# Editing a minibinder against a winged helix-turn-helix domain

The target, from a winged helix-turn-helix domain-containing protein of Pseudomonadota: RARAEAGTEPQAAAPPAPRRAPDERRFAGFRLLPAERRLLDPAGAEVALTPMEFDLLLTLASNPGQVLTRDRLLRLTPGRPADPLDRSVDIRVTRLRRKLEPDPNNPTLIRTVRGQGYLFSPDG

The starting binder: PPYPYYSEEDYRADEEETRRMIREGVRGEIRRRLKFFLYSLVGLLRKSRGDRRLRRILKRLIRITKRMIKALQ

This is the structural model for those sequences.
């Protein structure tokens, strides 16, 4: 599949996605494209992610069904240095849920495992 | 990668997304509460037959409330 347009209007439409990338991951109709560092929603539109949101999502989606500890996730995407109450991962999960979950208050893709961390459950 | 490195711009982008999320959440909550208030005002208007001053006040409040809901879309 050829890429006819190179995102001249980035707010209006996403650039054409590749037909199928070998490293892509699919979940709940989304397409995660690690090489391009892009996430496409079920309609094929790009979902804007910060660099840390992307890395957090990629880590979760690369370990489906595995509880990833909060400490492990904080080492990957830390908040600003020297904050002993660093809640940046938890806030970042909240932001991801708002972008990915049909109901962010009842998440099914990114689940909390109380006292441990987070679990990615793709409904593929 | 084993070396997580984020620039100052990356931290600022992450923090701006948090501020955006909070603003959108506040706007949504206010809009939702205004819709409930509008519903109550319409009900009160129906119960106010025969009180011209109260009906005038309620009609103005309904108009203003509708404008506020639209402004928060």
């Amino acid at each position: 599949r050829a890429r006819a347009e190179a995102g001249t209007e980035p707010q209006a439409a996403a650039p054409p996605a590749p037909r199928r990338a070998p490293d892509e991951r699919r979940f709940a109709g989304f397409r995660l494209l690690p090489a391009e560092r892009r996430l496409l929603d079920p309609a094929g539109a790009e979902v804007a992610l910060t660099p840390m949101e992307f890395d957090l999502l990629l880590t979760l989606a690369s370990n489906p069904g595995q509880v990833l500890t909060r400490d492990r996730l904080l080492r990957l995407t830390p908040g600003r240095p020297a904050d002993p109450l660093d809640r940046s991962v938890d806030i970042r999960v909240t932001r991801l849920r708002r972008k990915l979950e049909p109901d962010p208050n009842n998440p099914t893709l990114i689940r909390t495992v109380r006292g441990q961390g987070y679990l990615f459950s793709p409904d593929g | 990668p084993p070396y997580p490195y984020y620039s100052e711009e990356d931290y600022r982008a992450d923090e701006e997304e948090t501020r955006r999320m909070i603003r959108e959440g506040v706007r949504g909550e206010i809009r939702r509460r205004l819709k409930f208030f509008l519903y109550s005002l319409v009900g009160l208007l129906r119960k106010s037959r025969g009180d011209r001053r109260l009906r005038r006040i309620l009609k103005r409040l309904i108009r203003i409330t509708k404008r506020m809901i639209k402004a928060l879309q």

The binder's first helix and preceding loop lie across target Thr50 to Asp55, Leu76 to Arg80, and Ile91 to Lys99, a site rich in positive charge. All structures and effects on binding are computed, not measured. Each candidate is compared with the reference, the best design so far, and edits are always in the binder.

## Ala8, Phe11 and Asp15

Problem: Do alanine in place of Glu8, phenylalanine in place of Tyr11 and aspartate in place of Glu15 improve predicted binding?

Solution: No, they worsen it. Both glutamates' salt bridges to target Arg80 disappear, and the ring keeps target Met52 but leaves Gly79 and Arg80. Releasing this loop may be the cost, though no single edit can be blamed.

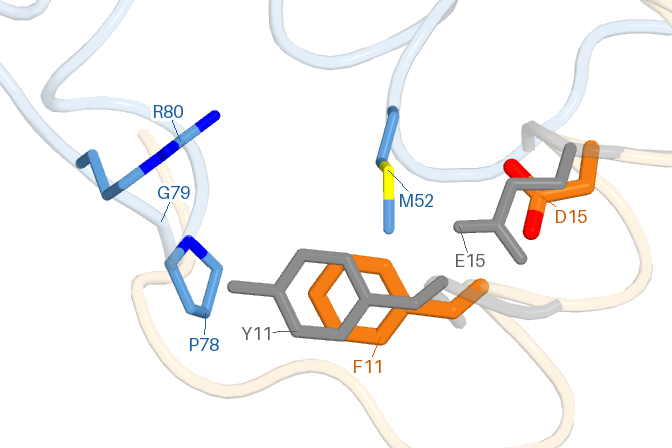
Phe11 and Asp15 near target Met52 and Arg80, with old side chains gray, new ones orange and target residues blue. Dashes in these pictures mark polar contacts in a single prediction; the text goes by what most predictions agree on, which may be fewer bonds.

## Lys4, Trp14 and Leu17

Problem: Could lysine in place of Pro4, tryptophan in place of Asp14 and leucine in place of Glu17 tighten the modelled hold?

Solution: No, it is far looser, with no reliable pose. Pro4 rests on target Leu76 in the reference, while Asp14 pairs with target Arg92 and Arg95, and Glu17 with Lys99. Removing both acids plausibly spoils the charge match.

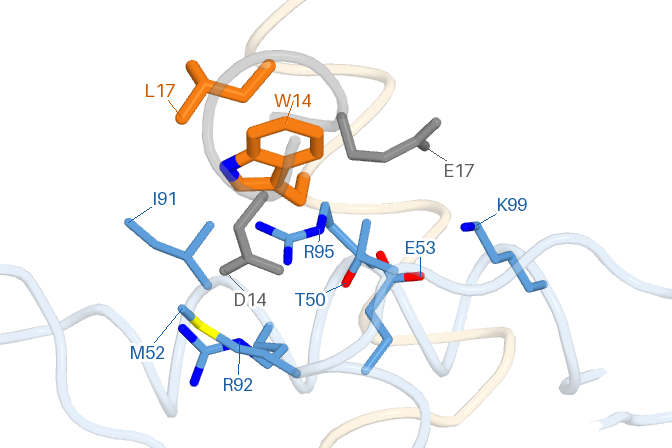
Trp14 and Leu17 overlaid on the earlier pose, near target Arg92, Arg95 and Lys99.

## Tyr8

Problem: How does tyrosine in place of Glu8 fare in the prediction?

Solution: It fares better and becomes the reference. Tyr8 gives up the salt bridge to target Arg80 and finds no steady partner. The pose shifts, however: binder Tyr11 and Glu15 leave Arg80, Tyr3 reaches target Pro78, and binder Arg32 meets target Arg98 and Glu101. The benefit may be indirect.

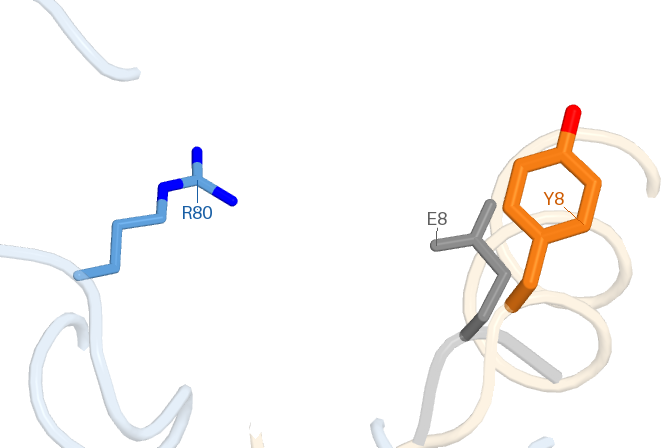
Tyr8 with target Arg80.

## Gln21

Problem: Good or bad for predicted binding: glutamine in place of Met21?

Solution: Very bad, and no dependable pose emerges. Methionine lies against target Thr94, Arg95 and Arg98. Arginine stems offer nonpolar surface, which a polar amide may cover less well in this setting.

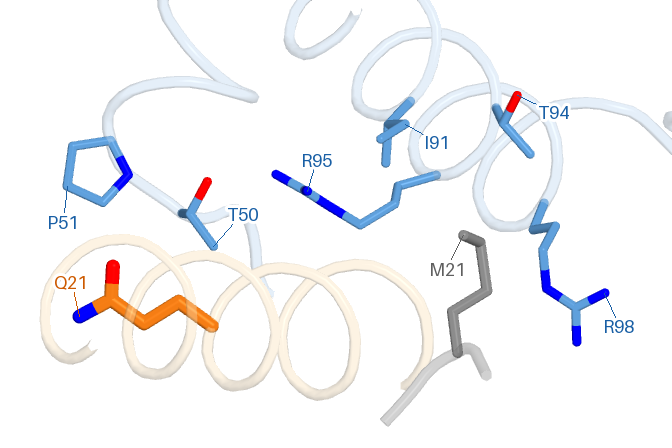
Gln21 overlaid on the earlier pose, near target Thr94, Arg95 and Arg98.

## Phe6

Problem: Is phenylalanine in place of Tyr6 a predicted upgrade or downgrade?

Solution: A large downgrade, leaving placement uncertain. Tyrosine, in the opening loop, touches target Pro51, Met52, Thr77 and Pro78 and hydrogen-bonds to Asp55. Phenylalanine lacks the hydroxyl, though this alone does not establish that the bond is required.

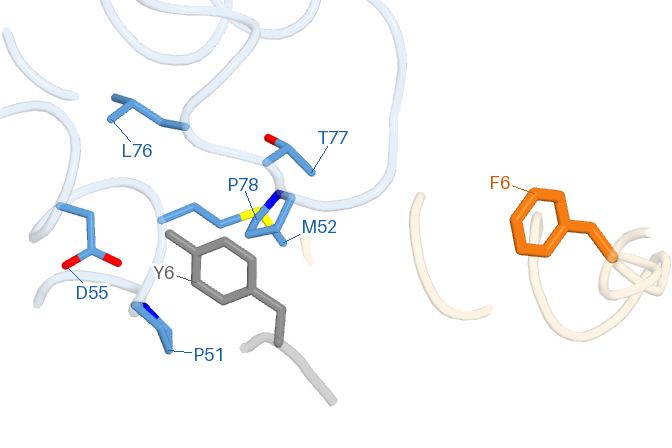
Phe6 overlaid on the earlier pose, near target Met52, Asp55 and Pro78.

## Asn21, Phe32 and Phe42

Problem: With asparagine in place of Met21 and phenylalanine in place of both Arg32 and Val42, is binding expected to hold, rise or fall?

Solution: It is likely to fall sharply, and the pose is unresolved. Besides Met21's packing, the edits disturb the second helix, where Arg32 hydrogen-bonds to the backbone of target Glu101 and Pro102, and Val42 touches target Ala43. Phenylalanine cannot supply those bonds, but any of the edits could be responsible.

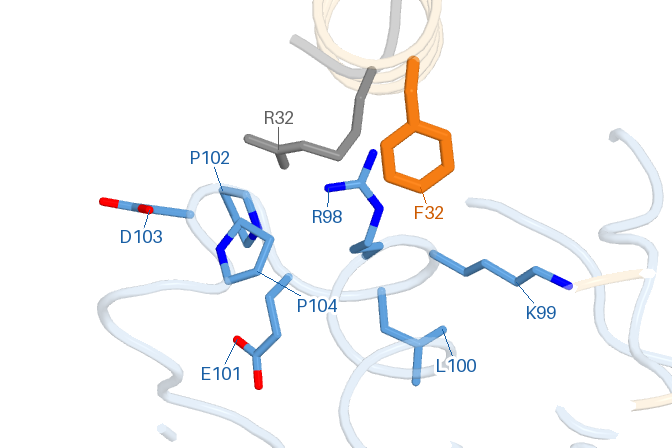
Phe32 overlaid on the earlier pose, near target Arg98, Glu101 and Pro102.

## Pro52

Problem: Does proline in place of Arg52 improve predicted binding?

Solution: Yes, and it joins the reference. Neither residue, in the third helix, steadily touches the target, and binder Tyr3 loses target Pro78. The contacts do not explain the gain.

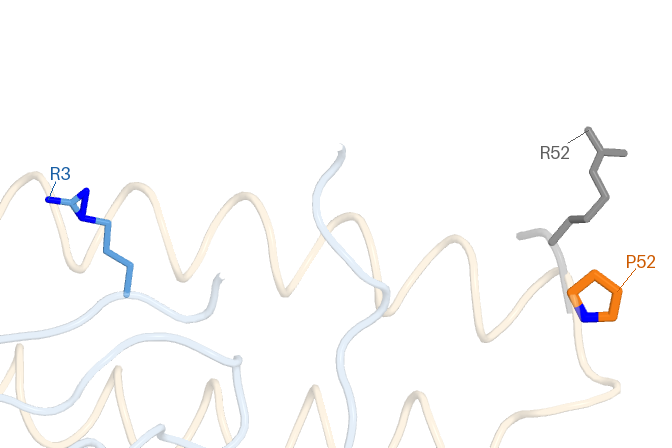
Pro52 with target Arg3.

## Gln21 with Pro52 present

Problem: Could glutamine in place of Met21 now give a tighter modelled hold?

Solution: No, a far looser one, again without a trustworthy pose. Methionine's packing on target Thr94, Arg95 and Arg98 still seems to matter in this background.

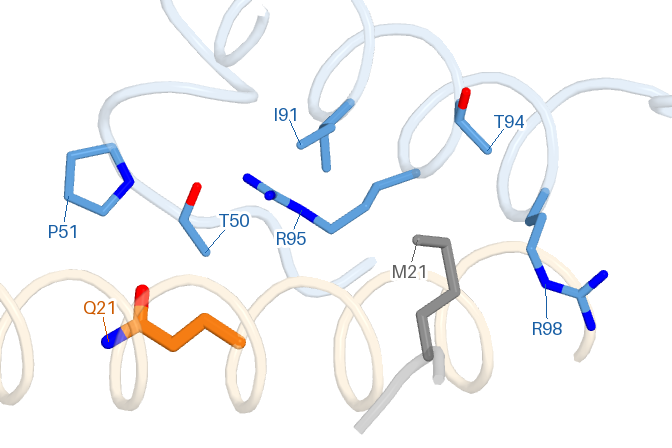
Gln21 overlaid on the earlier pose, beside target Thr94, Arg95 and Arg98.

## Phe6, Phe21 and Met36

Problem: How does the prediction fare with phenylalanine in place of both Tyr6 and Met21, and methionine in place of Phe36?

Solution: Far worse, with no settled placement. The edits alter the partner of target Asp55, the packing around target Arg95, and a second-helix ring lying on target Lys99 to Pro102. Phe6 has already hurt alone, so the other edits cannot be judged.

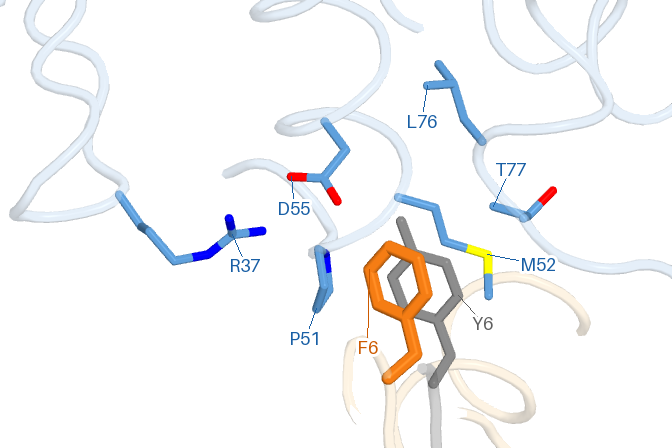
Phe6 with target Pro51, Met52 and Asp55.

## Glu8, Gln21 and Glu46

Problem: Good or bad for predicted binding: glutamate in place of both Tyr8 and Arg46, with glutamine in place of Met21?

Solution: Good, and all are carried forward. Glu8 regains target Arg80, and binder Tyr11 hydrogen-bonds to the backbone of target Gly79. Gln21 leaves target Thr94 but packs on Arg95 and Arg98 and bonds to Arg95's backbone. Position 46 has no steady contact before or after, though added negative charge may suit this basic site. No edit earns sole credit, but glutamine's effect evidently depends on its company.

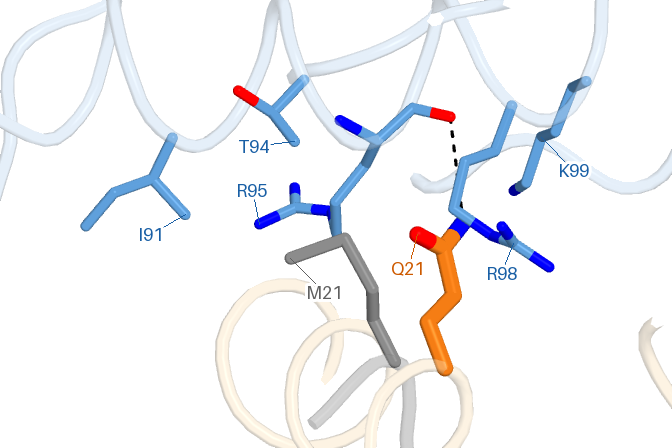
Gln21 with target Thr94, Arg95 and Arg98.

## Ala8

Problem: Is alanine in place of Glu8 a predicted upgrade or downgrade?

Solution: Neither, so Glu8 stays. Target Arg80 loses its salt bridges to binder positions 8 and 15, and binder Tyr11 leaves target Gly79. These contacts appear dispensable here, perhaps because exposed charges pair almost as well with water.

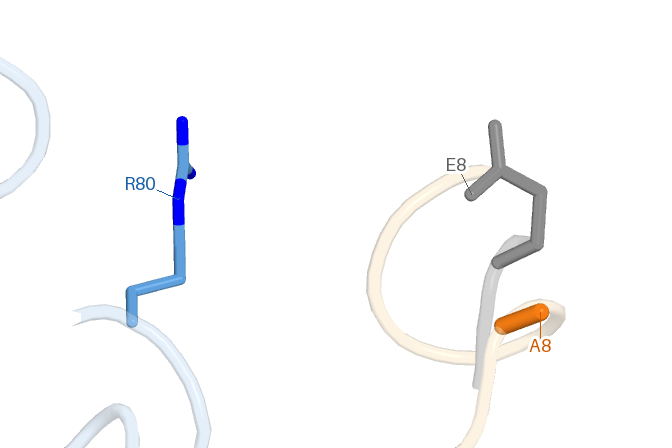
Ala8 with target Arg80.

## Val18, Leu21 and Tyr38

Problem: With valine in place of Thr18, leucine in place of Gln21 and tyrosine in place of Leu38, is binding expected to hold, rise or fall?

Solution: It is likely to fall steeply. Thr18 and Gln21 hydrogen-bond to target Arg95, whereas their nonpolar replacements make no steady contact. Position 38 keeps target Ala43, so the first helix is the likelier source of trouble.

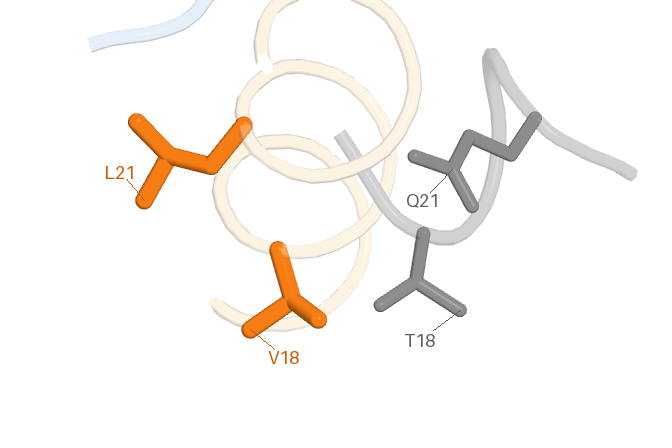
Leu21 and Val18 with the old binder overlaid on the new pose, and no target residue near enough to draw.

## Ser21

Problem: Does serine in place of Gln21 improve predicted binding?

Solution: No, it worsens it. Serine touches target Arg95 and hydrogen-bonds to Arg98, but loses the bond to Arg95's backbone and the packing on Arg98. It may be too short to cover this patch.

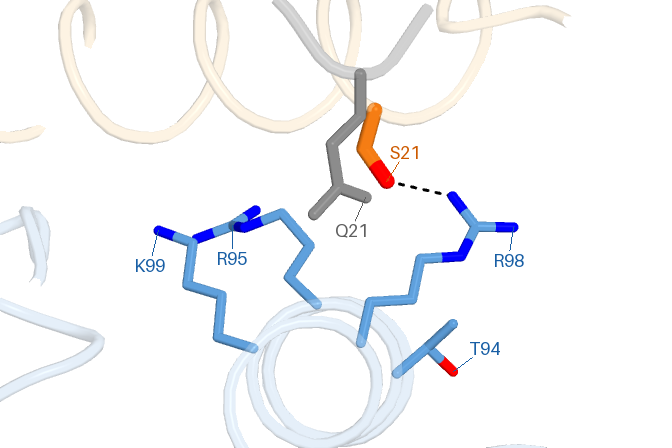
Ser21 with target Arg95 and Arg98.

## Ala17

Problem: Could alanine in place of Glu17 tighten the modelled hold?

Solution: No, it stays similar, and Glu17 remains. Alanine keeps target Arg95 but loses Thr50 and the salt bridge to Lys99. It also removes a negative charge beside target Glu53, so the effects may cancel.

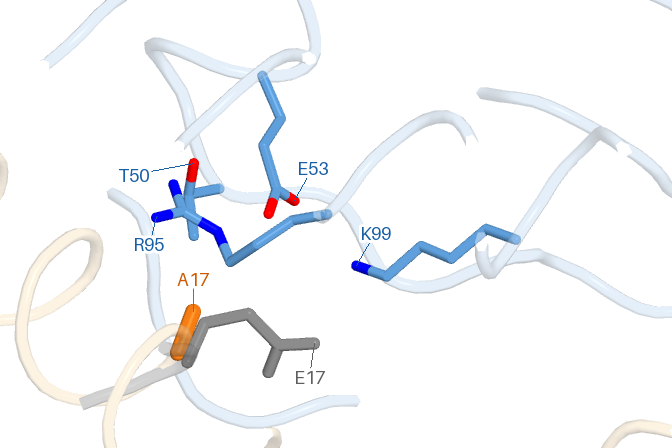
Ala17 with target Glu53, Arg95 and Lys99.

## Lys17

Problem: How does lysine in place of Glu17 fare in the prediction?

Solution: It fares worse. Lysine pairs with target Glu53 and bonds to Ala48's backbone, but brings positive charge near Lys99. Binder Gln21 loses target Arg95, and binder Glu24 loses target Arg98. Repulsion and these losses probably outweigh the new bonds.

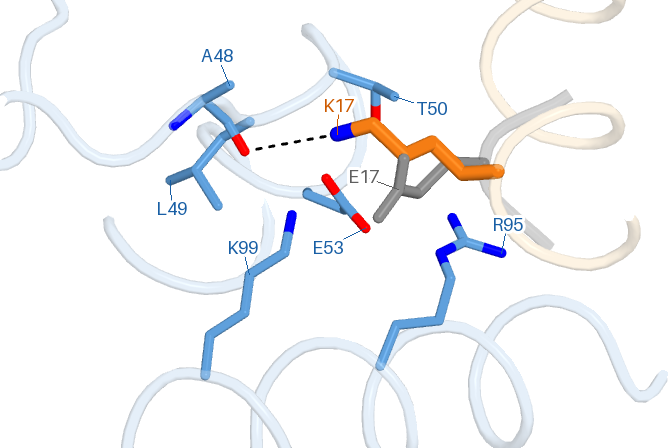
Lys17 with target Ala48, Glu53 and Lys99.

## Leu6

Problem: Good or bad for predicted binding: leucine in place of Tyr6?

Solution: Neither, so Tyr6 stays. Leucine retains target Met52 and Pro78 while losing Thr77 and Asp55, and binder Tyr5 gains a hydrogen bond to target Leu76's backbone. The Asp55 bond is thus dispensable here. Why phenylalanine fares so differently in an earlier background is unclear.

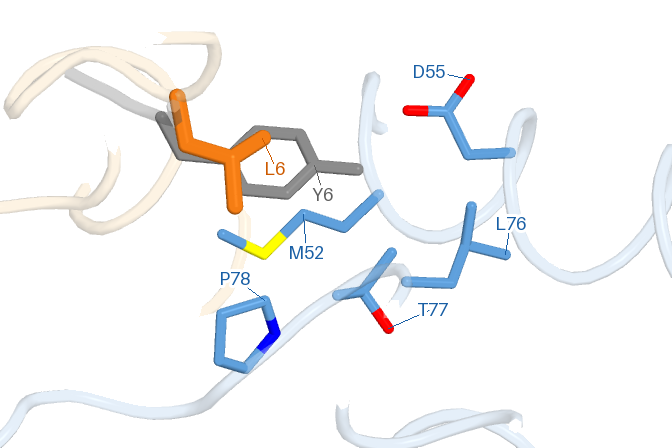
Leu6 with target Met52, Asp55 and Pro78.

## What this target wants

The best design differs from the start by Gln21, Glu46 and Pro52. Its predicted binding is far better, and its interface is confidently modelled.

Final sequence: PPYPYYSEEDYRADEEETRRQIREGVRGEIRRRLKFFLYSLVGLLEKSRGDPRLRRILKRLIRITKRMIKALQ

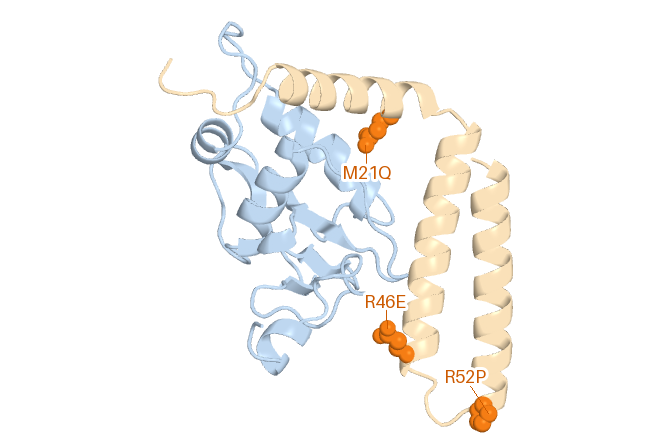
The final complex, with the target pale blue, the binder pale orange and changed side chains as orange spheres.

The predictions favor a first helix that meets the target's arginines with acidic and polar groups: Asp14 against target Arg92 and Arg95, Thr18 against Arg95, and Glu24 against Arg98. Binder position 21 suits a long, unbranched side chain, methionine or, in the final background, glutamine. Tyrosine or leucine at binder position 6 covers target Met52 and Pro78.

On the second helix, Glu29 pairs with target Arg98, Arg32 and Phe36 meet the stretch around target Glu101, and Tyr39 bonds to target Asp41, though none is tested alone. Binder positions 8 and 17 each tolerate alanine. The predictions disfavor lysine at 17, serine at 21, phenylalanine at 6, and combined edits that strip the polar partners from target Arg95.